Q: What is the target, and where does the antibody sit on it?

A: The target is Cas2, a CRISPR-associated endoribonuclease from Methylococcaceae. The antibody Fv is modelled on a mostly helical surface, with an arginine-rich stretch on one side and acidic residues on the other. Every structure and every shift in binding here is a prediction, with no measurement behind it.

Q: The target sequence is: MSHSKTYLICYDIRDPKRLRRVHRVTRDFATQVQFSVFEAALKQAELDELVSQLRDLIDPEVDCIGFYSLTPECQKIQLGKSAALNGLILV

The starting Fv is: VH: EVKLVESGGGLVQPGGSLKLSCATSGFNLSDSSMYWVRQNSEKRLEWVAFINRSASFIFYADIVKGRFTISRDNAKNTLYLQMSRLKSEDTAMYYCTRKQIRISGWNYDDVDLSDWGQGTLVTVSA VL: DIQMTQTTSSLSASLGDRVTISCRASQDVFDDLNWYQQKPDGTVKLLIFYEDNLRSGVPSRFSGSGSGTDYSLTISNLEQEDIATYFCQQSFFHPGTFGGGTKLEIL

The predicted pose of the binder on its target:
Amino acid sequence: MSHSKTYLICYDIRDPKRLRRVHRVTRDFATQVQFSVFEAALKQAELDELVSQLRDLIDPEVDCIGFYSLTPECQKIQLGKSAALNGLILV
Amino acid sequence: EVKLVESGGGLVQPGGSLKLSCATSGFNLSDSSMYWVRQNSEKRLEWVAFINRSASFIFYADIVKGRFTISRDNAKNTLYLQMSRLKSEDTAMYYCTRKQIRISGWNYDDVDLSDWGQGTLVTVSA
Amino acid sequence: DIQMTQTTSSLSASLGDRVTISCRASQDVFDDLNWYQQKPDGTVKLLIFYEDNLRSGVPSRFSGSGSGTDYSLTISNLEQEDIATYFCQQSFFHPGTFGGGTKLEIL
């Protein structure tokens, strides 16, 4: 029963070094949508691995990371410049 | 000692196909994200493809997307790059590279492209 | 993609000299900047990671500095074995992108 689900991953990390490490871990599992927002297709084992790695990186007193399961039928509305697959951020 | 040995390069005509292999040793491939990077005739280095350790996430440079497929066989300690519909612009030295985990001894202090193979040359010409 | 610029493509120096190679990113890369040495035979090695951290086994005459968009590699007391091309690479964003390289020749 290893089914992939789509997750939106959002974080707010208060320290620059922790932010770098969270970003680097997350980009190996997910496509960047915005600076601190990623979209991932993950099976349960892969989600558990990502959560475990990110838990080790954050300060739970001041940082937060959210994982939100998206249905296949979810609507997406994107205004402005979107980040492309390669994590491209146009300036 | 970390070793990455690329093979499978050669001369191929435009539109042709080629499969590159990278034999790895000296580290646990199943713990490592892997990359292909190429260096063209102008000596510019270009990232080509990325695959994470479980193969759950794969990422390609736009110019190879749809034509190249990265894959891994952790049991055989081997990374692959299947190249199709080759163009003259794909002529390059192709390097296999890895992410080193815990480079400073601290968990999740990782470095991309830490170790490189010797490369295998792909030449696409009529 | 993040553009990485090494404006000096070639540099000549004498044994014992101190040289500095510059690298500029098109935007902040959060000190996630690596330096690589490519020998004439094509061998590529990581020298510096996270802007200023020396990889184990790399001589201490190599050092990195910079922040934000501007970074440098300094080689002190040049030796014959330092003949190589040096590349910077930002490693924060996928895809990691490289500068054009700086070829170091010793007179």
């Amino acid at each position: 029963m290893s089914h992939s689900k789509t997750y939106l991953i959002c974080y707010d990390i208060r320290d620059p070094k922790r932010l770098r490490r969270v970003h680097r871990v997350t980009r190996d599992f997910a496509t960047q949508v915005q600076f601190s927002v990623f979209e991932a297709a993950l099976k349960q084992a892969e989600l558990d691995e990502l959560v475990s790695q990110l838990r080790d990186l954050i300060d739970p007193e001041v940082d937060c990371i959210g994982f939100y399961s998206l249905t296949p039928e979810c609507q997406k509305i994107q205004l402005g410049k979107s980040a492309a697959l390669n994590g491209l951020i146009l300036v | 000692e970390v070793k990455l040995v690329e093979s499978g390069g050669g001369l191929v005509q435009p539109g042709g196909s080629l499969k590159l292999s990278c034999a790895t040793s000296g580290f646990n491939l199943s713990d490592s994200s892997m990359y292909w990077v190429r260096q063209n005739s102008e000596k510019r280095l270009e990232w080509v493809a990325f695959i994470n350790r479980s193969a759950s996430f794969i990422f390609y440079a736009d110019i190879v997307k749809g034509r190249f497929t990265i894959s891994r066989d952790n049991a055989k300690n081997t990374l692959y790059l299947q190249m199709s519909r080759l163009k003259s612009e794909d002529t390059a030295m192709y390097y296999c590279t890895r992410k080193q985990i815990r480079i400073s001894g601290w968990n999740y202090d990782d470095v991309d492209l830490s170790d490189w193979g010797q490369g295998t040359l792909v030449t696409v010409s009529a | 993609d993040i553009q990485m610029t090494q404006t000096t493509s070639s540099l000549s120096a004498s044994l014992g000299d101190r040289v500095t190679i510059s690298c500029r990113a098109s935007q902040d890369v959060f000190d996630d900047l690596n330096w690589y040495q490519q020998k004439p035979d094509g061998t590529v090695k990581l020298l510096i990671f996270y802007e200023d951290n020396l990889r184990s086994g790399v001589p201490s005459r190599f050092s990195g500095s910079g922040s934000g968009t501007d970074y440098s590699l300094t080689i002190s007391n040049l030796e014959q074995e330092d003949i190589a091309t040096y590349f910077c690479q930002q490693s924060f964003f996928h895809p990691g992108t490289f500068g054009g390289g700086t070829k170091l020749e010793i007179l």

How are the residues named?

A: Numbering is sequential along each chain. Antibody residues carry HC for the heavy chain or LC for the light chain, and unmarked residues are the target's. Each mutant is built on the current lead, initially the starting Fv, and compared with it.

Q: What happens with HC F57G/R102T/W106E/D112G, in CDR-H2 and CDR-H3?

A: Computed binding goes down. HC F57 covers D28, F29 and A30, whereas glycine only grazes D28. HC E106 keeps little of the tryptophan's contact with R21, and HC G112 gives up the salt bridges to R24 and R27. HC 102 has no lasting contact either way. The pose shifts, and the lost packing and charge pairing probably share the blame.

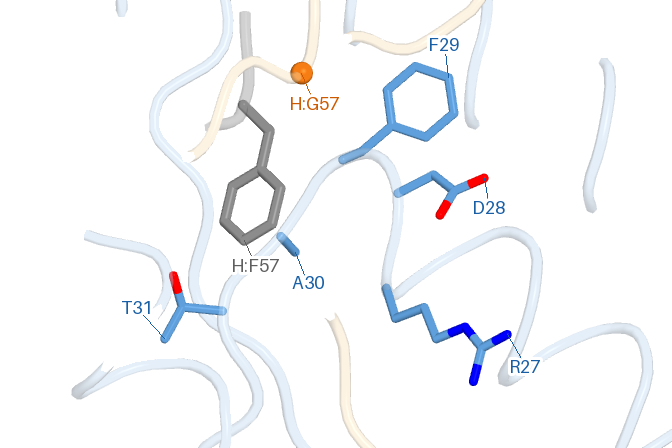
HC F57G beside target residues R27 to T31, with the old side chain in gray, the new one in orange and the target's residues in blue. Here and below, any dashes link polar atoms that lie close in one sampled model; a bond that most other predictions lack is treated as absent in the text.

Q: What about HC F59P, in CDR-H2?

A: Computed binding stays about level. The phenylalanine rests against N86, while proline has no stable partner, and LC H94 loses its hold on R27. The N86 contact appears dispensable. The starting Fv remains the current lead.

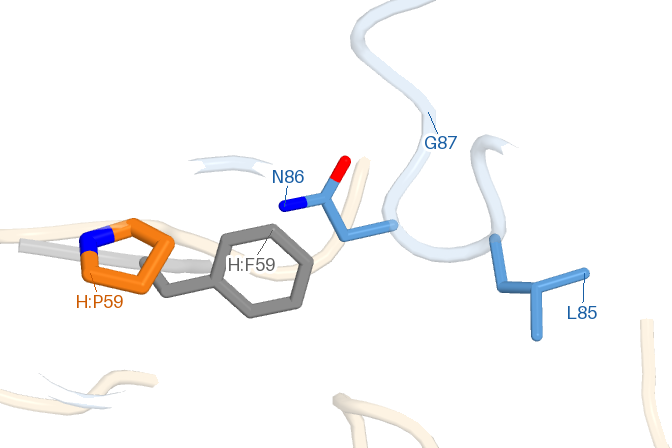
HC F59P near target L85, N86 and G87.

Q: And HC F50W/D109T with LC Y50N/S91R?

A: Computed binding goes down sharply. No reliable pose emerges, so only the old contacts can be read: HC F50 against D28, HC D109 paired with R21, LC Y50 against R20 and R24, and LC S91 hydrogen-bonded to R24 and R27. Putting an arginine among target arginines may be unfavorable, but no change is isolated.

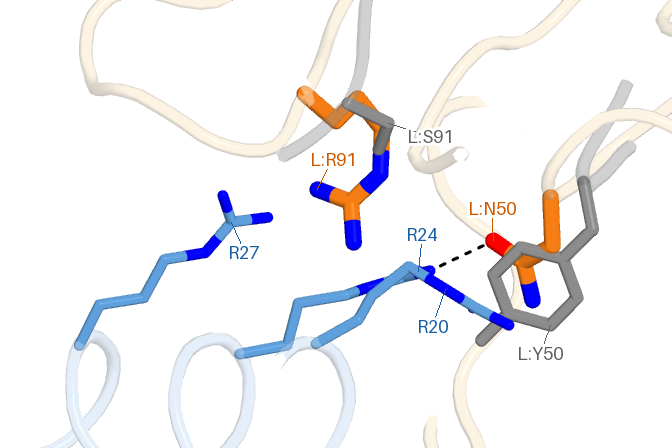
LC S91R and LC Y50N with target R20, R24 and R27.

Q: How does HC Y108R, in CDR-H3, fare?

A: It leaves computed binding roughly unchanged. Both side chains lie against D56 and L57, and arginine turns a hydrogen bond with D56 into a salt bridge. LC H94 meanwhile loses its hydrogen bonds to R27, which may offset any gain. The change is not kept.

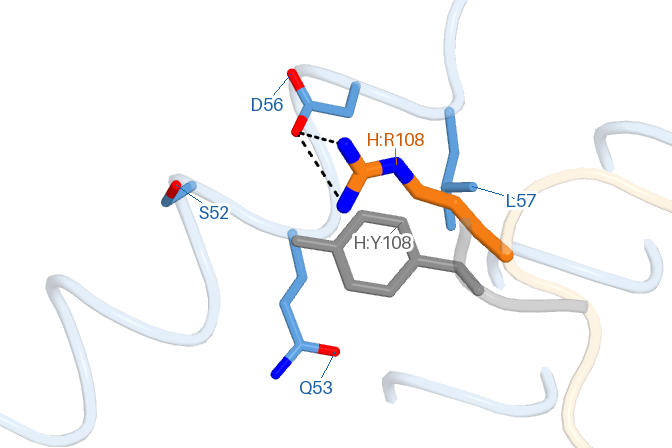
HC Y108R with target Q53, D56 and L57.

Q: What does HC S33H do in CDR-H1?

A: Computed binding goes up. Serine scarcely reaches D28, while the larger histidine ring settles against it, plausibly filling spare room with a polar group that suits an aspartate. The backbone of LC F30 also gains a hydrogen bond to R20. This mutant becomes the current lead.

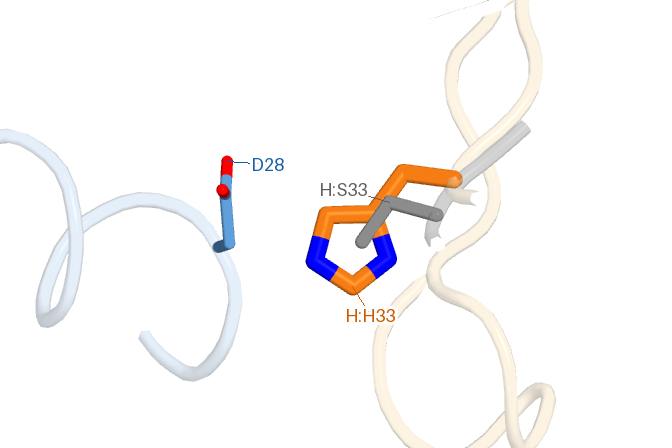
HC S33H beside target D28.

Q: And HC N107G, in CDR-H3?

A: Computed binding hardly moves. Asparagine only brushes R21, whereas glycine hydrogen-bonds to it through the backbone, and LC H94 loses a hydrogen bond to R27. The side chain seems to add little, and the current lead stands.

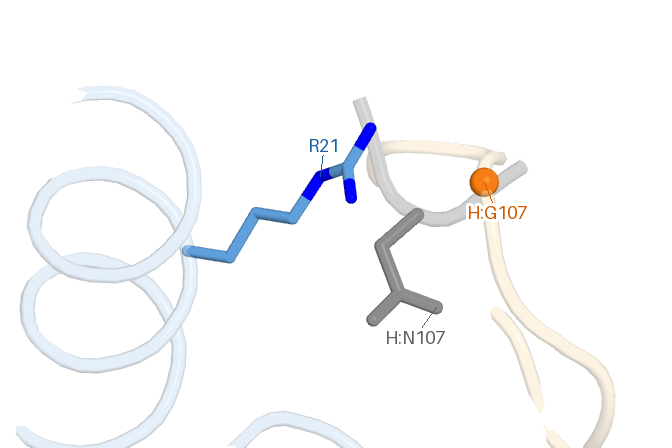
HC N107G near target R21, with the old binder laid onto the new pose.

Q: What comes of HC F50L/F57Y/Y108F with LC D32E?

A: Computed binding goes down a long way. HC L50 retains little of the ring's contact with D28, and HC F108 loses a faint touch on R21. HC Y57 adds a hydrogen bond to T31, while LC E32 adds a salt bridge to R27 but leaves R20. The pose shifts, and HC D110 and HC D112 lose their bonds to R24. The new polar contacts evidently do not compensate.

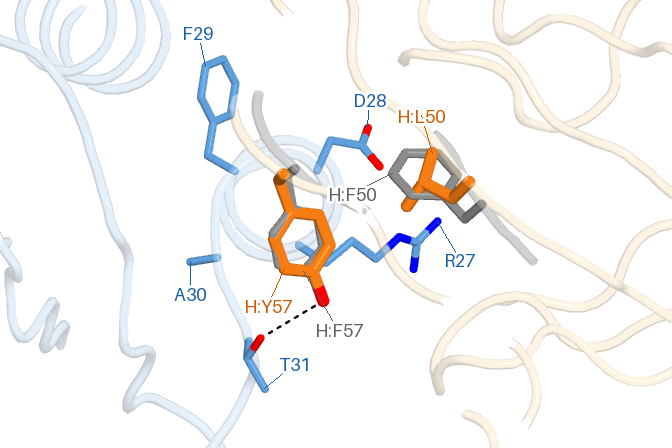
HC F57Y and HC F50L with target R27 to T31.

Q: What about HC R53Y/S54L/N107G with LC F93Q?

A: Here computed binding goes up. In the current lead, HC R53 and HC S54 of CDR-H2 have no lasting target contact. The new tyrosine lies against F29 and E49 and hydrogen-bonds to E49 and Q53, while the leucine meets E46 and E49. HC G107 stays near R21, and LC Q93 trades contact with H23 and F35 for a light touch on Q32.

The added CDR-H2 surface is a plausible cause, since HC N107G alone is neutral, but the other changes are not separated. All four pass into the current lead.

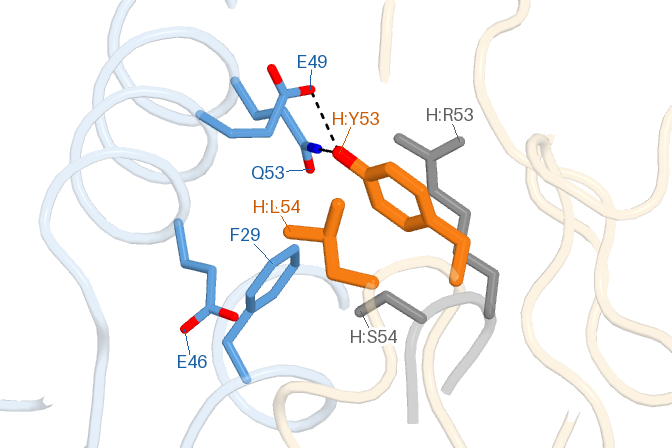
HC R53Y and HC S54L with target F29, E46, E49 and Q53.

Q: What is the effect of LC D31T, in CDR-L1?

A: Computed binding is much the same. The aspartate's salt bridge to R20 disappears, and threonine merely skims R24. That bridge seems to be worth little, perhaps because exposed charges are already well solvated. The aspartate stays.

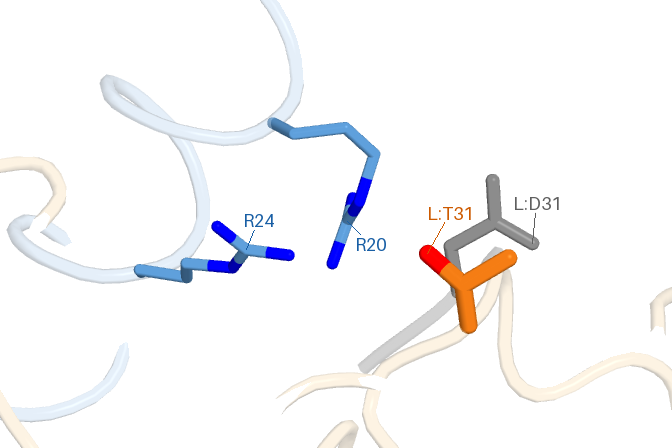
LC D31T near target R20 and R24.

Q: And HC L113M, in CDR-H3?

A: Computed binding goes up, although neither side chain has a lasting target contact. Elsewhere, hydrogen bonds form from the HC G107 backbone to R21 and from LC Y50 to R27, while HC D112 loses its salt bridge to R27 and HC D110 nears the like-charged D28. The loop may settle differently, but the contacts give no clear explanation. HC M113 joins the current lead.

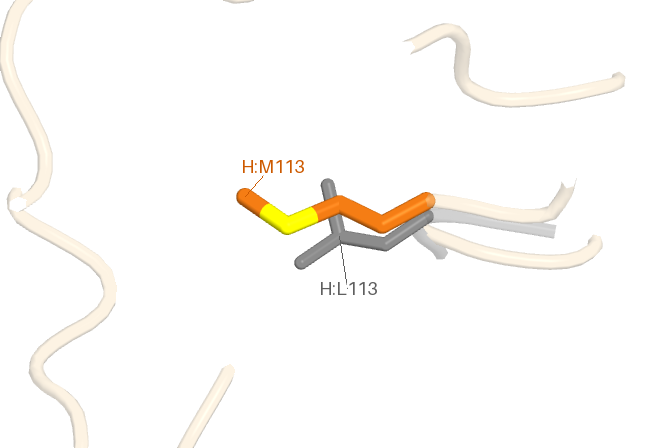
HC L113M, with no target residue close enough to be drawn.

Q: How does HC F50L/Y53I/S56A/Y108K compare?

A: With these changes, computed binding goes down. Leucine at HC 50 again has only slight contact with D28. HC I53 still meets F29 and E49 but has no hydroxyl to bond with E49 and Q53. HC A56 keeps the contact with E46, while HC K108 loses the tyrosine's contact with R24. Any of these losses could contribute.

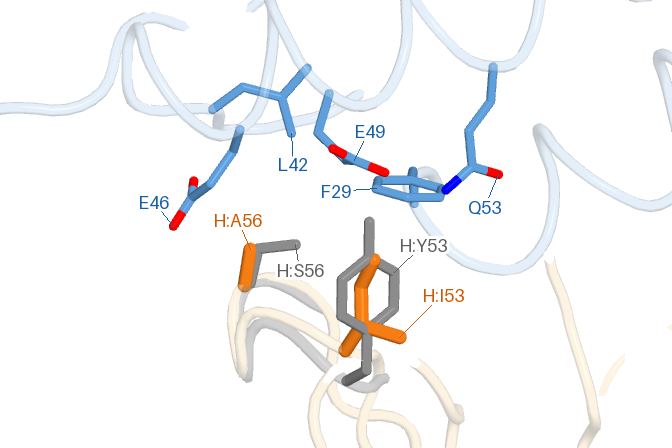
HC Y53I and HC S56A with target F29, E46, E49 and Q53.

Q: What happens with HC K99L/R102Q and LC D31S/F92K?

A: Computed binding goes down steeply. CDR-H3 loses the salt bridges from HC K99 to D28 and from HC R102 to E49. In CDR-L3, LC F92 nestles against R20, H23 and F35, whereas lysine offers only a backbone hydrogen bond to H23 and brings positive charge to a basic patch. LC S31 gives up just a marginal contact, so the other changes are likelier causes.

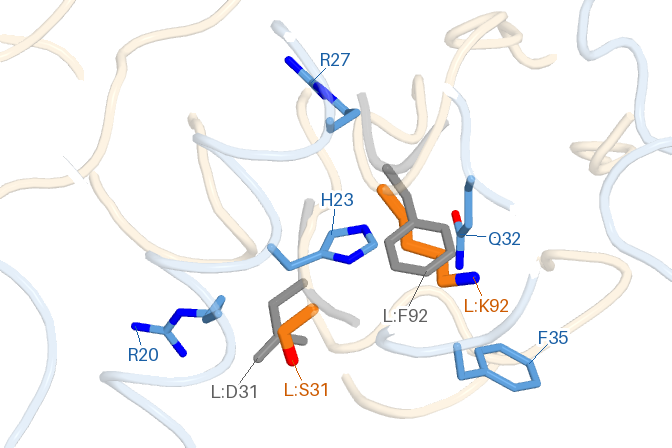
LC F92K and LC D31S with target R20, H23, R27 and F35.

Q: And HC H33P/F57E with LC F30Q/Q93L?

A: Computed binding goes far down, and the pose shifts. HC P33 loses the histidine's contact with D28. HC E57 keeps only F29 from the stretch that phenylalanine covers, and it sits near E46, where repulsion is likely. LC Q30 lets go of R20 and hardly reaches F35. LC L93 gains contact with Q32, apparently too little to make up for the rest.

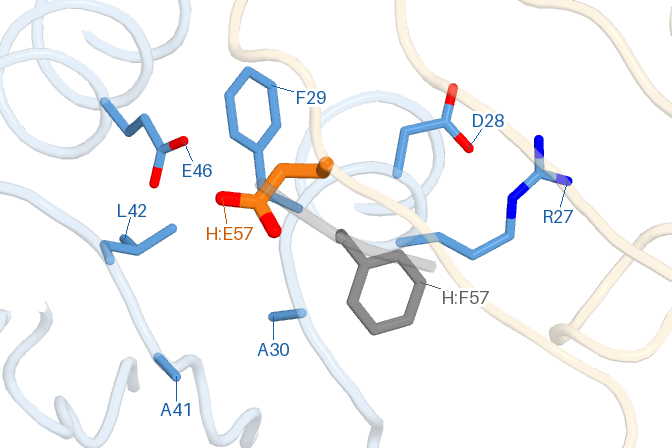
HC F57E with target D28, F29, A30 and E46.

Q: What does HC F50R do, at the start of CDR-H2?

A: It sends computed binding down sharply. Arginine keeps the contact with D28 and adds a salt bridge, but HC F57 loses D28, HC R102 loses E49 and LC Y50 loses its hydrogen bond to R27. HC K99 already pairs with D28 in the current lead, so another long, charged side chain may disturb a site that phenylalanine fits well.

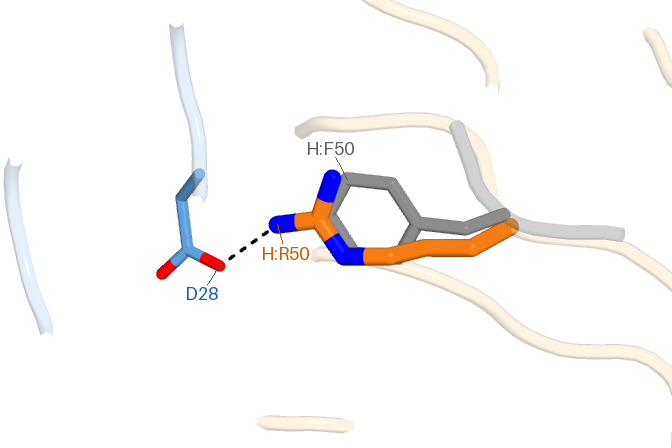
HC F50R beside target D28.

Q: What about HC N52V/K99N with LC D32W/Y50H?

A: Computed binding goes down heavily, and the new contacts cannot be placed with confidence. In the current lead, HC N52 hydrogen-bonds to the D28 backbone and HC K99 pairs with its side chain. LC D32 forms salt bridges with R20, R24 and R27, and LC Y50 engages R24 and R27. Removing so much polar complementarity at once probably undermines the interface.

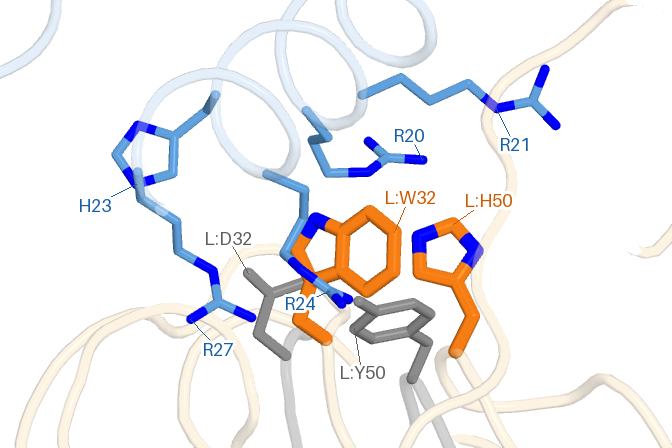
LC D32W and LC Y50H with target R20, R24 and R27.

Q: How does HC S56E, in CDR-H2, turn out?

A: Computed binding goes down by a wide margin. Serine sits against E46, and glutamate puts a like charge there, even though it also reaches K43 for a salt bridge. HC Y53, HC L54 and HC R102 all lose contacts with E49. Repulsion and extra bulk probably unsettle the loop on this acidic patch.

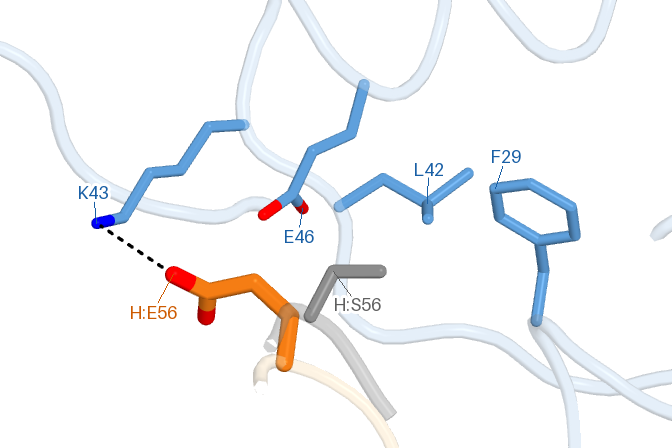
HC S56E with target K43 and E46.

Q: And HC F57W, in the same loop?

A: Computed binding goes down. Tryptophan covers D28 through T31 as phenylalanine does and adds a hydrogen bond to T31, while HC G107 loses its backbone bond to R21. The bigger ring may fit less comfortably, but the contacts do not really account for the drop.

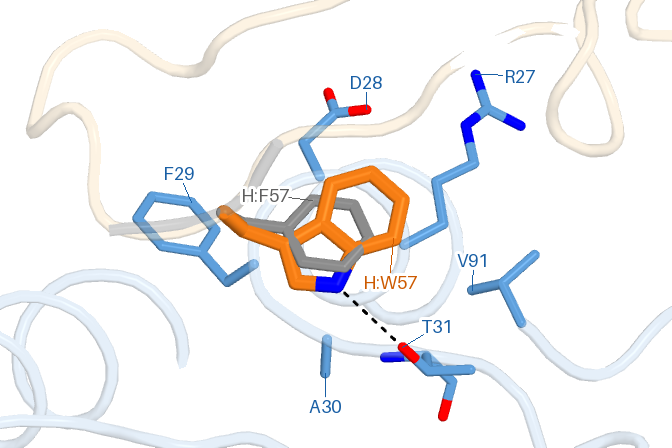
HC F57W with target D28, F29, A30 and T31.

Q: What comes of HC L54I/D109T with LC F30W/Q93T?

A: Computed binding goes down substantially. HC I54 keeps E46 but exchanges E49 for F29, and LC W30 keeps F35 but loses R20. HC 109 and LC 93 make only glancing contacts before and after. Hydrogen bonds from HC G107 to R21 and LC Y50 to R27 also vanish. Side-chain shape may matter at HC 54 and LC 30, though neither is isolated.

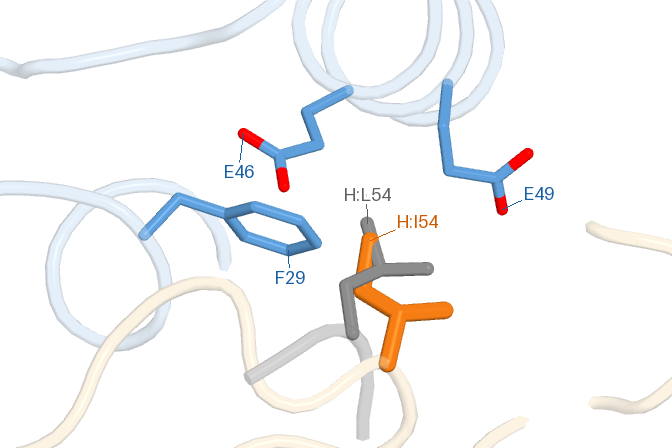
HC L54I with target F29, E46 and E49.

Q: Which design is best overall?

A: The one carrying HC S33H/R53Y/S54L/N107G/L113M and LC F93Q. Its computed binding is far above that of the starting Fv, and its interface is predicted with confidence.

Its sequence is: VH: EVKLVESGGGLVQPGGSLKLSCATSGFNLSDSHMYWVRQNSEKRLEWVAFINYLASFIFYADIVKGRFTISRDNAKNTLYLQMSRLKSEDTAMYYCTRKQIRISGWGYDDVDMSDWGQGTLVTVSA VL: DIQMTQTTSSLSASLGDRVTISCRASQDVFDDLNWYQQKPDGTVKLLIFYEDNLRSGVPSRFSGSGSGTDYSLTISNLEQEDIATYFCQQSFQHPGTFGGGTKLEIL

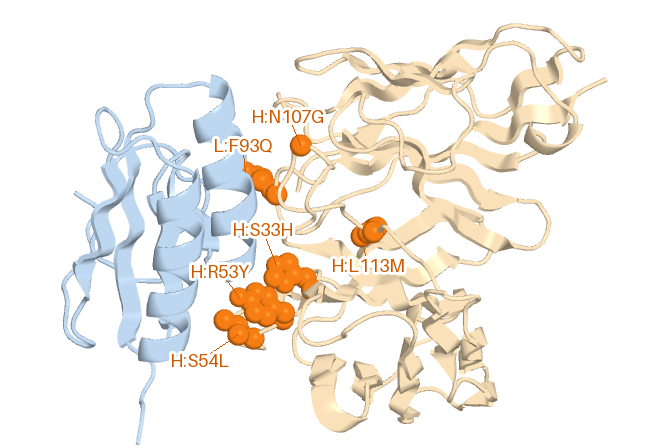
The whole final complex, with the target in pale blue, the binder in pale orange and the side chains that differ from the start as orange spheres.

Q: What does this target want from a binder?

A: The predictions favor a close fit around D28, with histidine at HC 33, phenylalanine at HC 50 and HC 57, HC N52 bonding to its backbone and HC K99 pairing with its charge. At F29, E46, E49 and Q53, they favor a hydrogen-bonding aromatic at HC 53, leucine at HC 54 and a small, uncharged residue at HC 56, with HC R102 reaching E49.

Around R20, H23, R24, R27 and F35, the favored design offers the acidic LC D32 and the rings of LC F30, LC Y50 and LC F92. Support for these, as for HC 52, 53, 54, 99 and 102, comes only from contacts and combined changes. Methionine is favored at HC 113 without touching the target, while HC 59, HC 107, HC 108 and LC 31 each tolerate a substitution.

The predictions argue against an acid next to E46, arginine at HC 50 and tryptophan at HC 57. Each of these adds a salt bridge or hydrogen bond yet lowers computed binding, so a new bond has to be weighed against the fit around it.